Scientist: The target is an N-acetyltransferase domain-containing protein: MINIRKSHREDGDRVLEIWRNAVLATHDFLSPTDYAEITGEVRDFLPDAPLLLAVDENDRPLGFMLLNDSHMEALFIDPAHHGKGIGRGLVEYALGLSPFLTTDVNEQNEQASAFYLHLGFVKTGRSEQDGQGRPYPLLHLQFRAQRSI

The starting minibinder is: NKSSKKKKIKRELKFFLQILRVFKKRAKRRGDKEMVEKIEKLIDSIDEILNGSPDNLEEKLIEVFKKHGGIPFPARVFFRFLRRLLNEE

The predicted pose of the binder on its target:
Amino acid sequence: MINIRKSHREDGDRVLEIWRNAVLATHDFLSPTDYAEITGEVRDFLPDAPLLLAVDENDRPLGFMLLNDSHMEALFIDPAHHGKGIGRGLVEYALGLSPFLTTDVNEQNEQASAFYLHLGFVKTGRSEQDGQGRPYPLLHLQFRAQRSI
Amino acid sequence: NKSSKKKKIKRELKFFLQILRVFKKRAKRRGDKEMVEKIEKLIDSIDEILNGSPDNLEEKLIEVFKKHGGIPFPARVFFRFLRRLLNEE
């Protein structure tokens, strides 16, 4: 059972650890310079950001997401806890809040693309640059339940 | 296309508000009342634009960022956000 709660400043170190572990496992296409810049931005932002955390029975965070209305700005799962349905649990929570959930994923992050497609997201577009103007293309995804009858 | 671009700008502004609220929390924690006031005024200006849905959205945003350009937080983050609004595909 995944418990979901709002983040607090005290979760900041663990949230940053999750982010770092996830990015190191899935974003090897980033240059060292871009990785360092992004790390600095994330360190200044995430500890105080309004995150939703997936926590275990001991209230230890295993993953987190950041929602902006019907758009998921971030979703990160500690890779040590992959395969436990944590990512699906967070996405299902977000879908309970807004049935028209969208997100963007780096085109080069094949694991994340496959995850979203498996859950019922479809590609609706593509951008040549990420949200910060870096040359890392983004796929634009929207949840569309396949309820063909 | 114009409706889709306007939606993207509004979504980015709402995310920028999340960023500003984080920096406001940080300024409050260090007791920087002057910075808290500056950030609050910028938040109010952006909220007014979002609620008003102006026809000249991009021009209004440029004016807001020029008026509030004295906020000393990571200039790299602020400048990248402004550049993206001005240099849309």

Every structure and binding outcome here is computed, and none is measured.

The first step is F15E. Binder F15, in helix 1, rests against target E73. Is the edit likely to strengthen binding?

Colleague: No, it is predicted to weaken it, so the starting design remains the current lead. The variant cannot be placed reliably on the target. Putting an acid beside target E73 probably trades packing for repulsion.

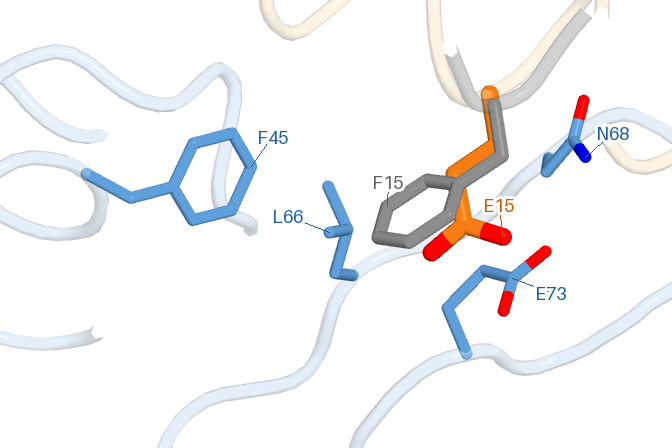
F15E, overlaid on the earlier design's pose, with the old side chain gray, the new one orange and target F45, L66, N68 and E73 blue. Throughout, dashed lines are the polar contacts of just the one model drawn; the description keeps to bonds found in a majority of the models.

Scientist: Binder V77 and F81, in helix 4, have no stable contact with the target. With V77F+F81R, is binding tightened or loosened?

Colleague: Tightened, by the look of the prediction, and this becomes the current lead. F77 lies against target E41 and Q132, and R81 against target G131 and Q132, though binder R80 loses its hydrogen bond to the Q132 backbone. Longer side chains seem to close a gap, but neither edit can be credited alone.

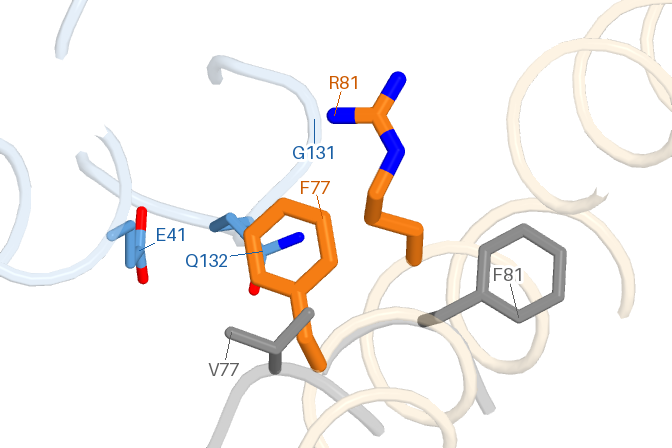
V77F+F81R with target E41, G131 and Q132.

Scientist: Binder R26, in helix 1, leans on target D44, forms a salt bridge with it and hydrogen-bonds to its backbone. Is R26K likely to make the binder stickier?

Colleague: Yes, it is predicted to be stickier, and the edit is kept. K26 retains the salt bridge and hydrogen bond, while binder R80 loses a salt bridge to target E37. Lysine may deliver the charge with less bulk, but the contacts don't explain the gain.

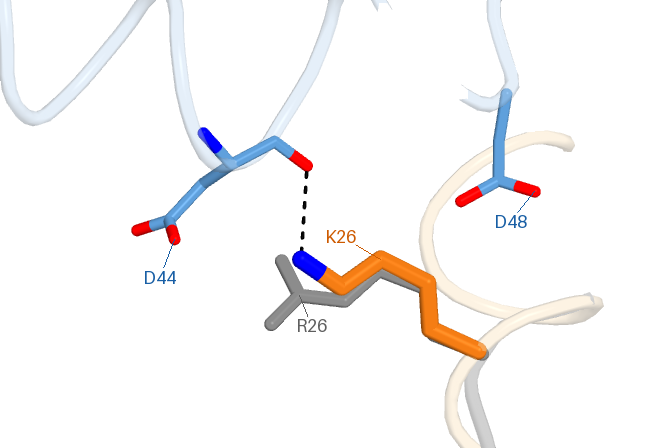
R26K with target D44 and D48.

Scientist: Binder Q18, in helix 1, hydrogen-bonds to the backbone of target L67. Is Q18I likely to strengthen binding?

Colleague: Yes, stronger binding is expected, and it joins the current lead. I18 gives up the hydrogen bond and nestles against target F45, P50 and N68. Covering this partly nonpolar patch is probably worth more than a polar bond that competes with water.

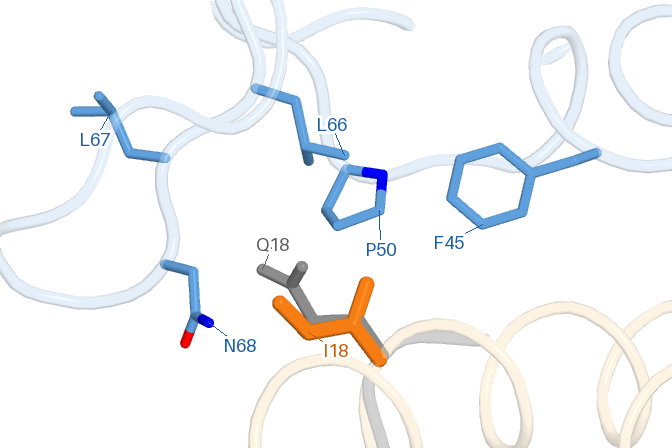
Q18I with target F45, P50, L66, L67 and N68.

Scientist: Binder S4, early in helix 1, makes no lasting contact. Does S4I tighten or loosen binding?

Colleague: Seemingly neither in the prediction, so serine stays. I4 also fails to engage the target, and a greasier side chain presumably adds little without a surface to cover.

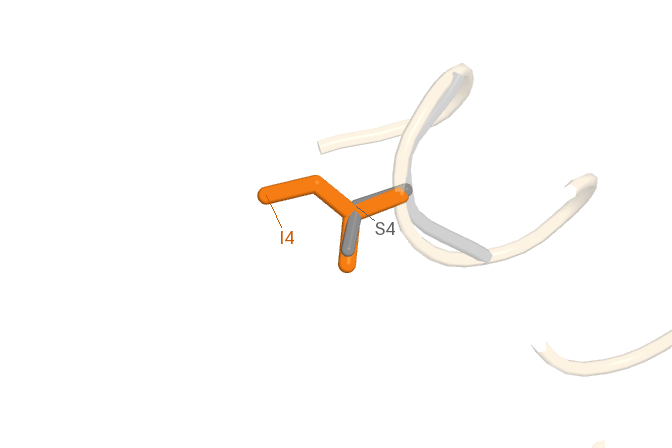
S4I, with no target residue near enough to draw.

Scientist: Binder F23, in helix 1, sits against target D44. Is F23Y likely to make the binder stickier?

Colleague: No, predicted binding is about the same, and the edit is dropped. Y23 only grazes target E41, D44 and F45, and binder I18 slips off F45. The retained aromatic ring may fill the space about as well.

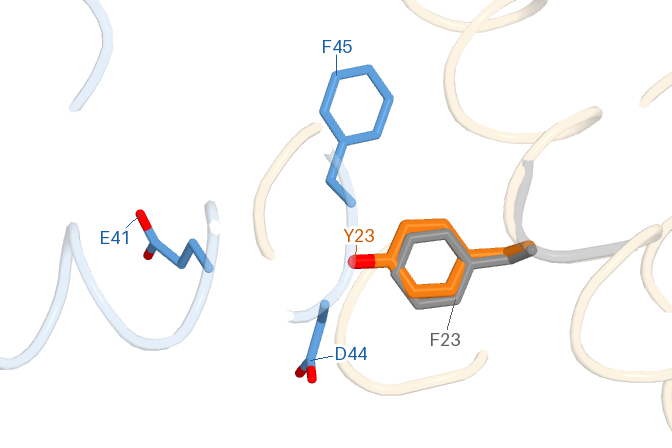
F23Y with target E41, D44 and F45.

Scientist: Binder F15 touches target E73, and the binder's own F73, in a loop, touches target E41. Is F15E+F73W likely to strengthen binding?

Colleague: No, it is predicted to weaken it greatly, and the current lead stands. No trustworthy bound arrangement emerges. F15E does that alone too, making it the likely culprit, while the share of the bulkier tryptophan is unknown.

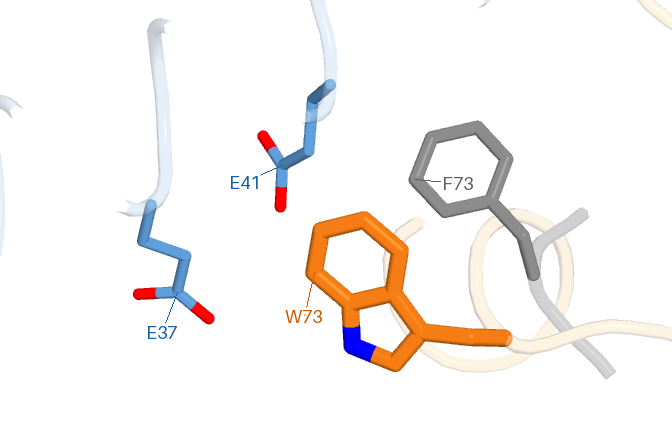
F73W, overlaid on the earlier design's pose, with target E37 and E41.

Scientist: Next is F15R+R29D, both in helix 1. Binder F15 meets target E73, while binder R29 pairs with target D48 and lies against the like-charged target R9. Is binding tightened or loosened?

Colleague: Much loosened, as modelled, so neither edit is kept. R15 packs and forms a salt bridge with target E73. D29 pairs with target R9 but sits near the negative target D48. Binder R11 and K26 lose hydrogen bonds to target N68 and D44, and binder F73 leaves target E41. The new charge pairs apparently cannot offset that wider disruption.

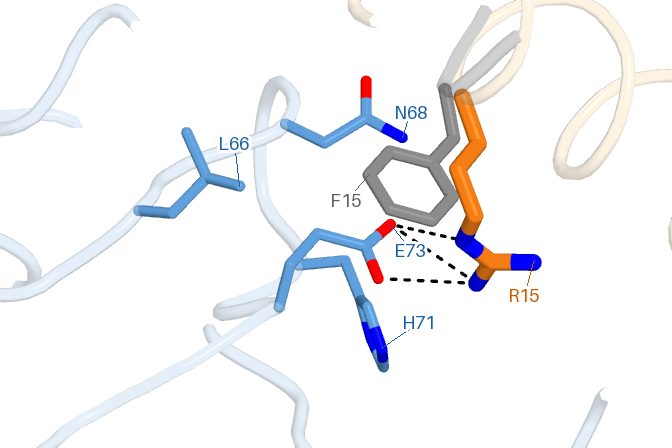
F15R with target L66, N68, H71 and E73.

Scientist: Binder E88, in the loop at the chain's end, has no regular partner on the target. Is E88Y likely to make the binder stickier?

Colleague: No, computed binding is essentially unchanged, and E88 stays. Y88 finds no partner either, probably because it lies outside the interface. Binder I18 loses contact with target F45 at no evident cost.

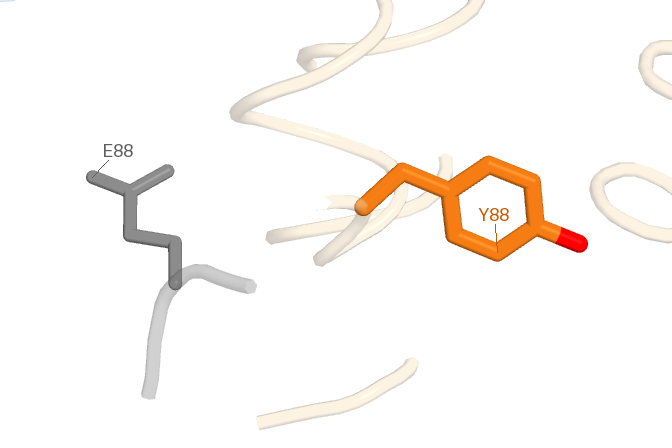
E88Y, with the old binder overlaid on the new pose and no target residue near enough to draw.

Scientist: In the current lead, binder K26 hydrogen-bonds to the backbone of target D44. Is K26Q likely to strengthen binding?

Colleague: No, it is predicted to be neutral, so lysine remains. Q26 keeps that bond and adds another to target D48, but binder I18, V22 and F23 lose their packing against target F45, A49 and D44, respectively. Gains and losses may cancel, and donating a hydrogen bond seems to matter more here than carrying a charge.

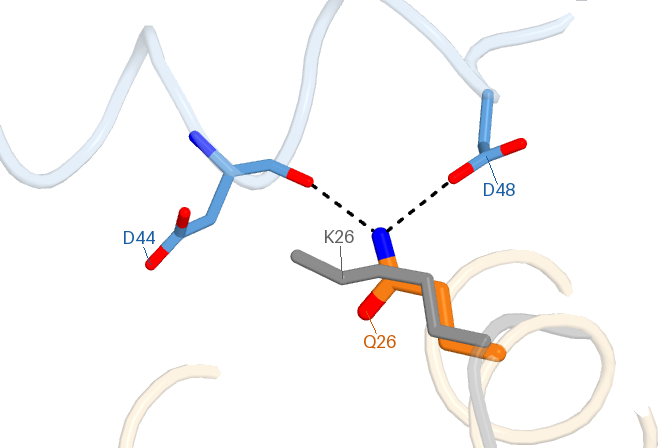
K26Q with target D44 and D48.

Scientist: F15R+F73Y replaces the binder rings that meet target E73 and E41, respectively. Is binding tightened or loosened?

Colleague: Loosened, going by the prediction, and the pair is set aside. Both new residues keep the packing and R15 adds a salt bridge to target E73, but binder R11 loses its bridge to target D104. R11 suffers in both steps containing F15R, hinting that a neighbouring arginine unsettles it, although F15R is not tested alone.

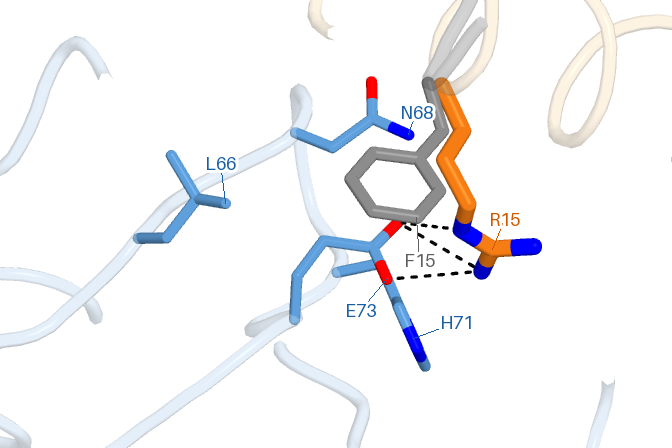
F15R with target L66, N68, H71 and E73.

Scientist: Binder I19, in helix 1, touches target F45. Binder R76, in helix 4, pairs with target E37 and E41 in the starting design but has no stable contact now. Is I19V+R76E likely to make the binder stickier?

Colleague: Yes, it is expected to be stickier, and both edits enter the current lead. V19 still touches target F45, and E76 has no steady partner. Binder F23 gains packing with target F45, binder K26 with target D48, and binder R84 bonds to the backbone of target G131. Binder I18 and V22 lose target F45 and A49. The interface seems to resettle, perhaps through the smaller valine or less positive charge crowding helix 4; the two cannot be separated.

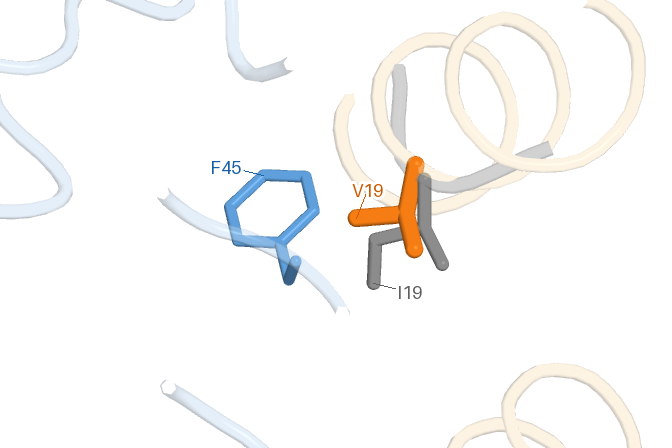
I19V with target F45.

Scientist: The binder's loop residue F73 rests on target E41. Is F73S likely to strengthen binding?

Colleague: No, weaker binding is predicted, so F73 stays. S73 makes no lasting contact, and binder F23 loses target F45, though binder V22 regains target A49. Serine is probably too short to cover the carbon stem of the glutamate as a ring can.

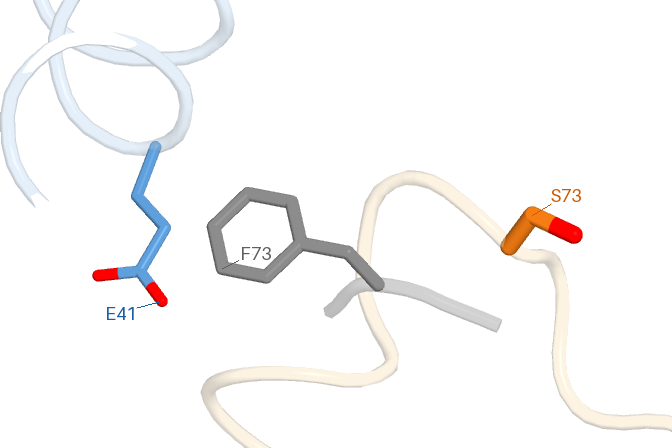
F73S with target E41.

Scientist: Binder F23 now lies against both target D44 and F45. With F23L, is binding tightened or loosened?

Colleague: Loosened, by the look of the model, and the current lead holds. L23 has no stable contact, and binder K26 comes away from target D48. Being hydrophobic seems insufficient here without the reach and flat face of a ring.

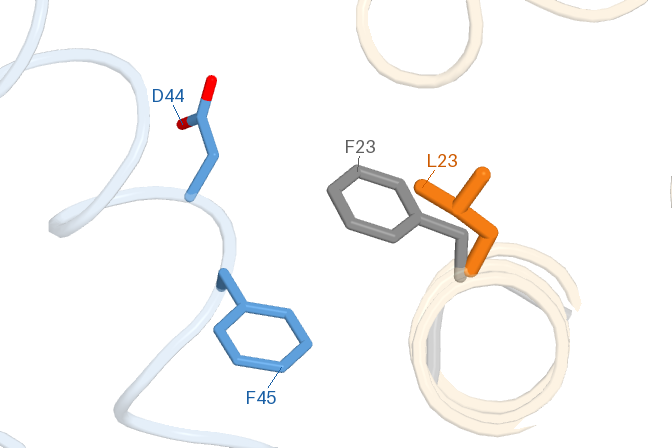
F23L with target D44 and F45.

Scientist: F23Y+F73L changes the binder ring on target D44 and F45 and the one on target E41. Is it likely to make the binder stickier?

Colleague: No, it is modelled as less sticky and is not adopted. Y23 just brushes target D44, and L73 has no steady contact. Binder K26 and R84 lose packing with target D48 and Q132, while binder V22 gains target A49. Since F23Y is neutral in an earlier design, suspicion falls on F73L, though the background has changed.

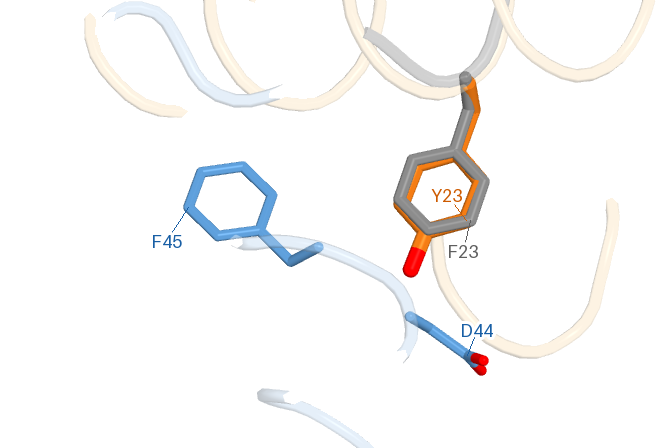
F23Y with target D44 and F45.

Scientist: Binder R84, in helix 4, lies along target loop residues Q129, Q132 and G133, hydrogen-bonding to Q129 and the backbone of target G131. Is R84Y likely to strengthen binding?

Colleague: No, it is predicted to weaken it sharply, so arginine stays. Y84 still touches target Q129 and G133, but the hydrogen bonds vanish and binder F23 loses target F45. New contacts from binder V22 to target A49 and binder R80 to target E37 do not compensate. This loop probably suits arginine's long, flexible chain tipped with hydrogen-bond donors.

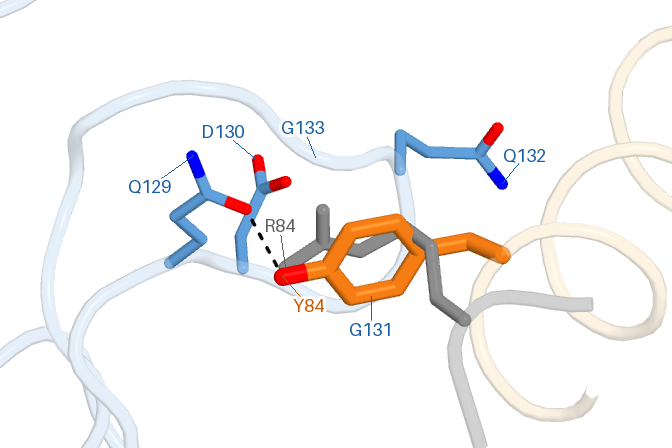
R84Y with target Q129, D130, G131, Q132 and G133.

Scientist: Binder F23 meets target D44 and F45, and binder R81 meets target G131 and Q132. Does F23K+R81N tighten or loosen binding?

Colleague: It loosens it considerably in the prediction, and both edits are discarded. K23 has no stable contact, while N81 touches target G131 and bonds to its backbone. Among other shifts, binder K26 regains a salt bridge to target D44, but binder F73 leaves target E41 and binder R84 loses its bond to target Q129. Removing the ring at 23 plausibly contributes, though R81N may too.

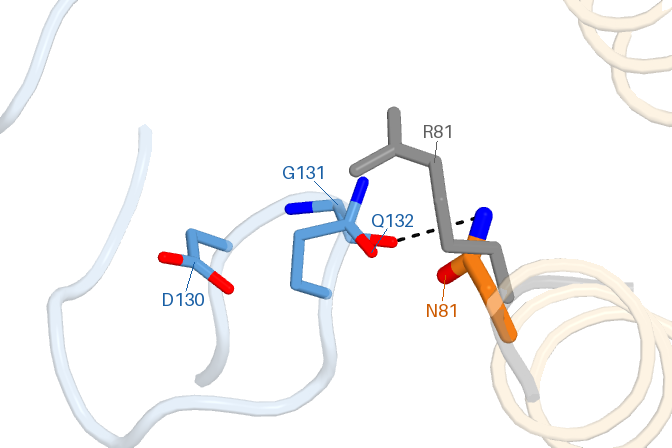
R81N with target D130, G131 and Q132.

Scientist: In helix 4, binder F77 touches target E41 and Q132, and binder R80 also touches Q132. Is F77I+R80Y likely to make the binder stickier?

Colleague: No, it is expected to be less sticky, leaving the current lead in place. I77 reaches only target Q132, and Y80 merely skims that loop. Binder F23, K26 and R81 also lose packing, although binder V22 gains some. The fit seems less snug, and either edit could be responsible.

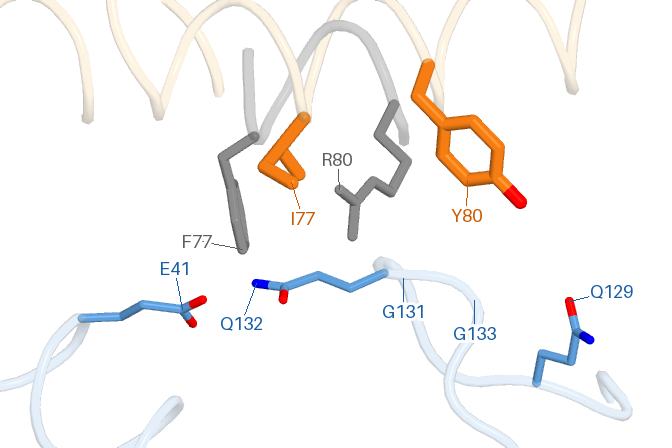
F77I+R80Y with target E41, Q129, G131, Q132 and G133.

Scientist: F23V shrinks the binder side chain resting on target D44 and F45. Is it likely to strengthen binding?

Colleague: No, computed binding is weaker, and F23 is retained. V23 makes no lasting contact, and binder K26 loses target D48 while binder V22 gains target A49. Like leucine, valine probably cannot span the gap that a ring fills.

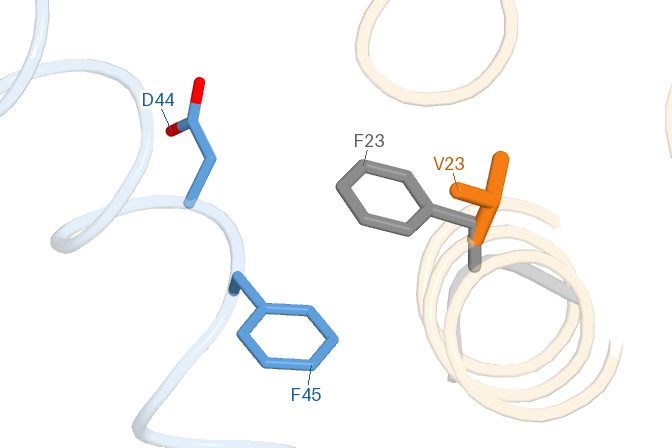
F23V with target D44 and F45.

Scientist: Which design comes out best overall?

Colleague: The one carrying Q18I+I19V+R26K+R76E+V77F+F81R. It is predicted to bind far better than the start, with a confidently modelled interface. Its sequence is: NKSSKKKKIKRELKFFLIVLRVFKKKAKRRGDKEMVEKIEKLIDSIDEILNGSPDNLEEKLIEVFKKHGGIPFPAEFFFRRLRRLLNEE

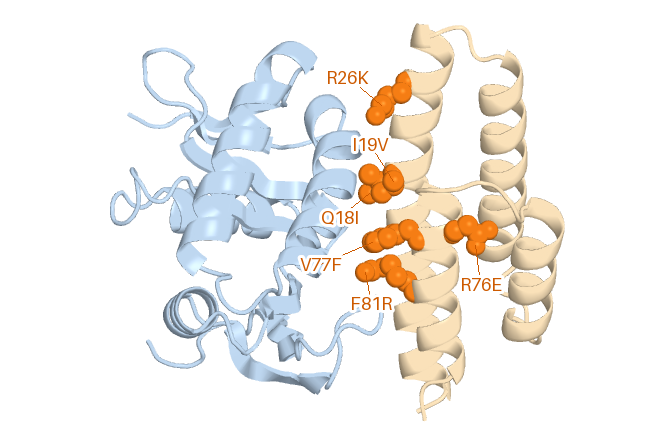
The whole final complex, with the target pale blue, the binder pale orange and side chains that differ from the start as orange spheres.

Scientist: What does this target want from a binder?

Colleague: The predictions favor a nonpolar face on binder helix 1: F15 against target L66 and E73, I18 against target P50 and N68, compact V19 and V22 against target F45, and an aromatic ring at 23 over target D44 and F45. Polar residues border it. Binder R11, K14 and R29 pair with target D104, D69 and D48, though none is tested alone, and lysine or glutamine at 26 bonds to the backbone of target D44.

Beyond that helix, they favor binder rings at 73 and 77 over target E41, with R81 and especially the hydrogen-bonding R84 against the target loop from Q129 to G133. They disfavor designs with a charge at binder position 15, non-aromatic residues at 23 or 73, or tyrosine at 84, and they show no gain from hydrophobic edits away from the interface. Acidic as this site is, a new salt bridge seems a poor trade when it disturbs existing packing and hydrogen bonds.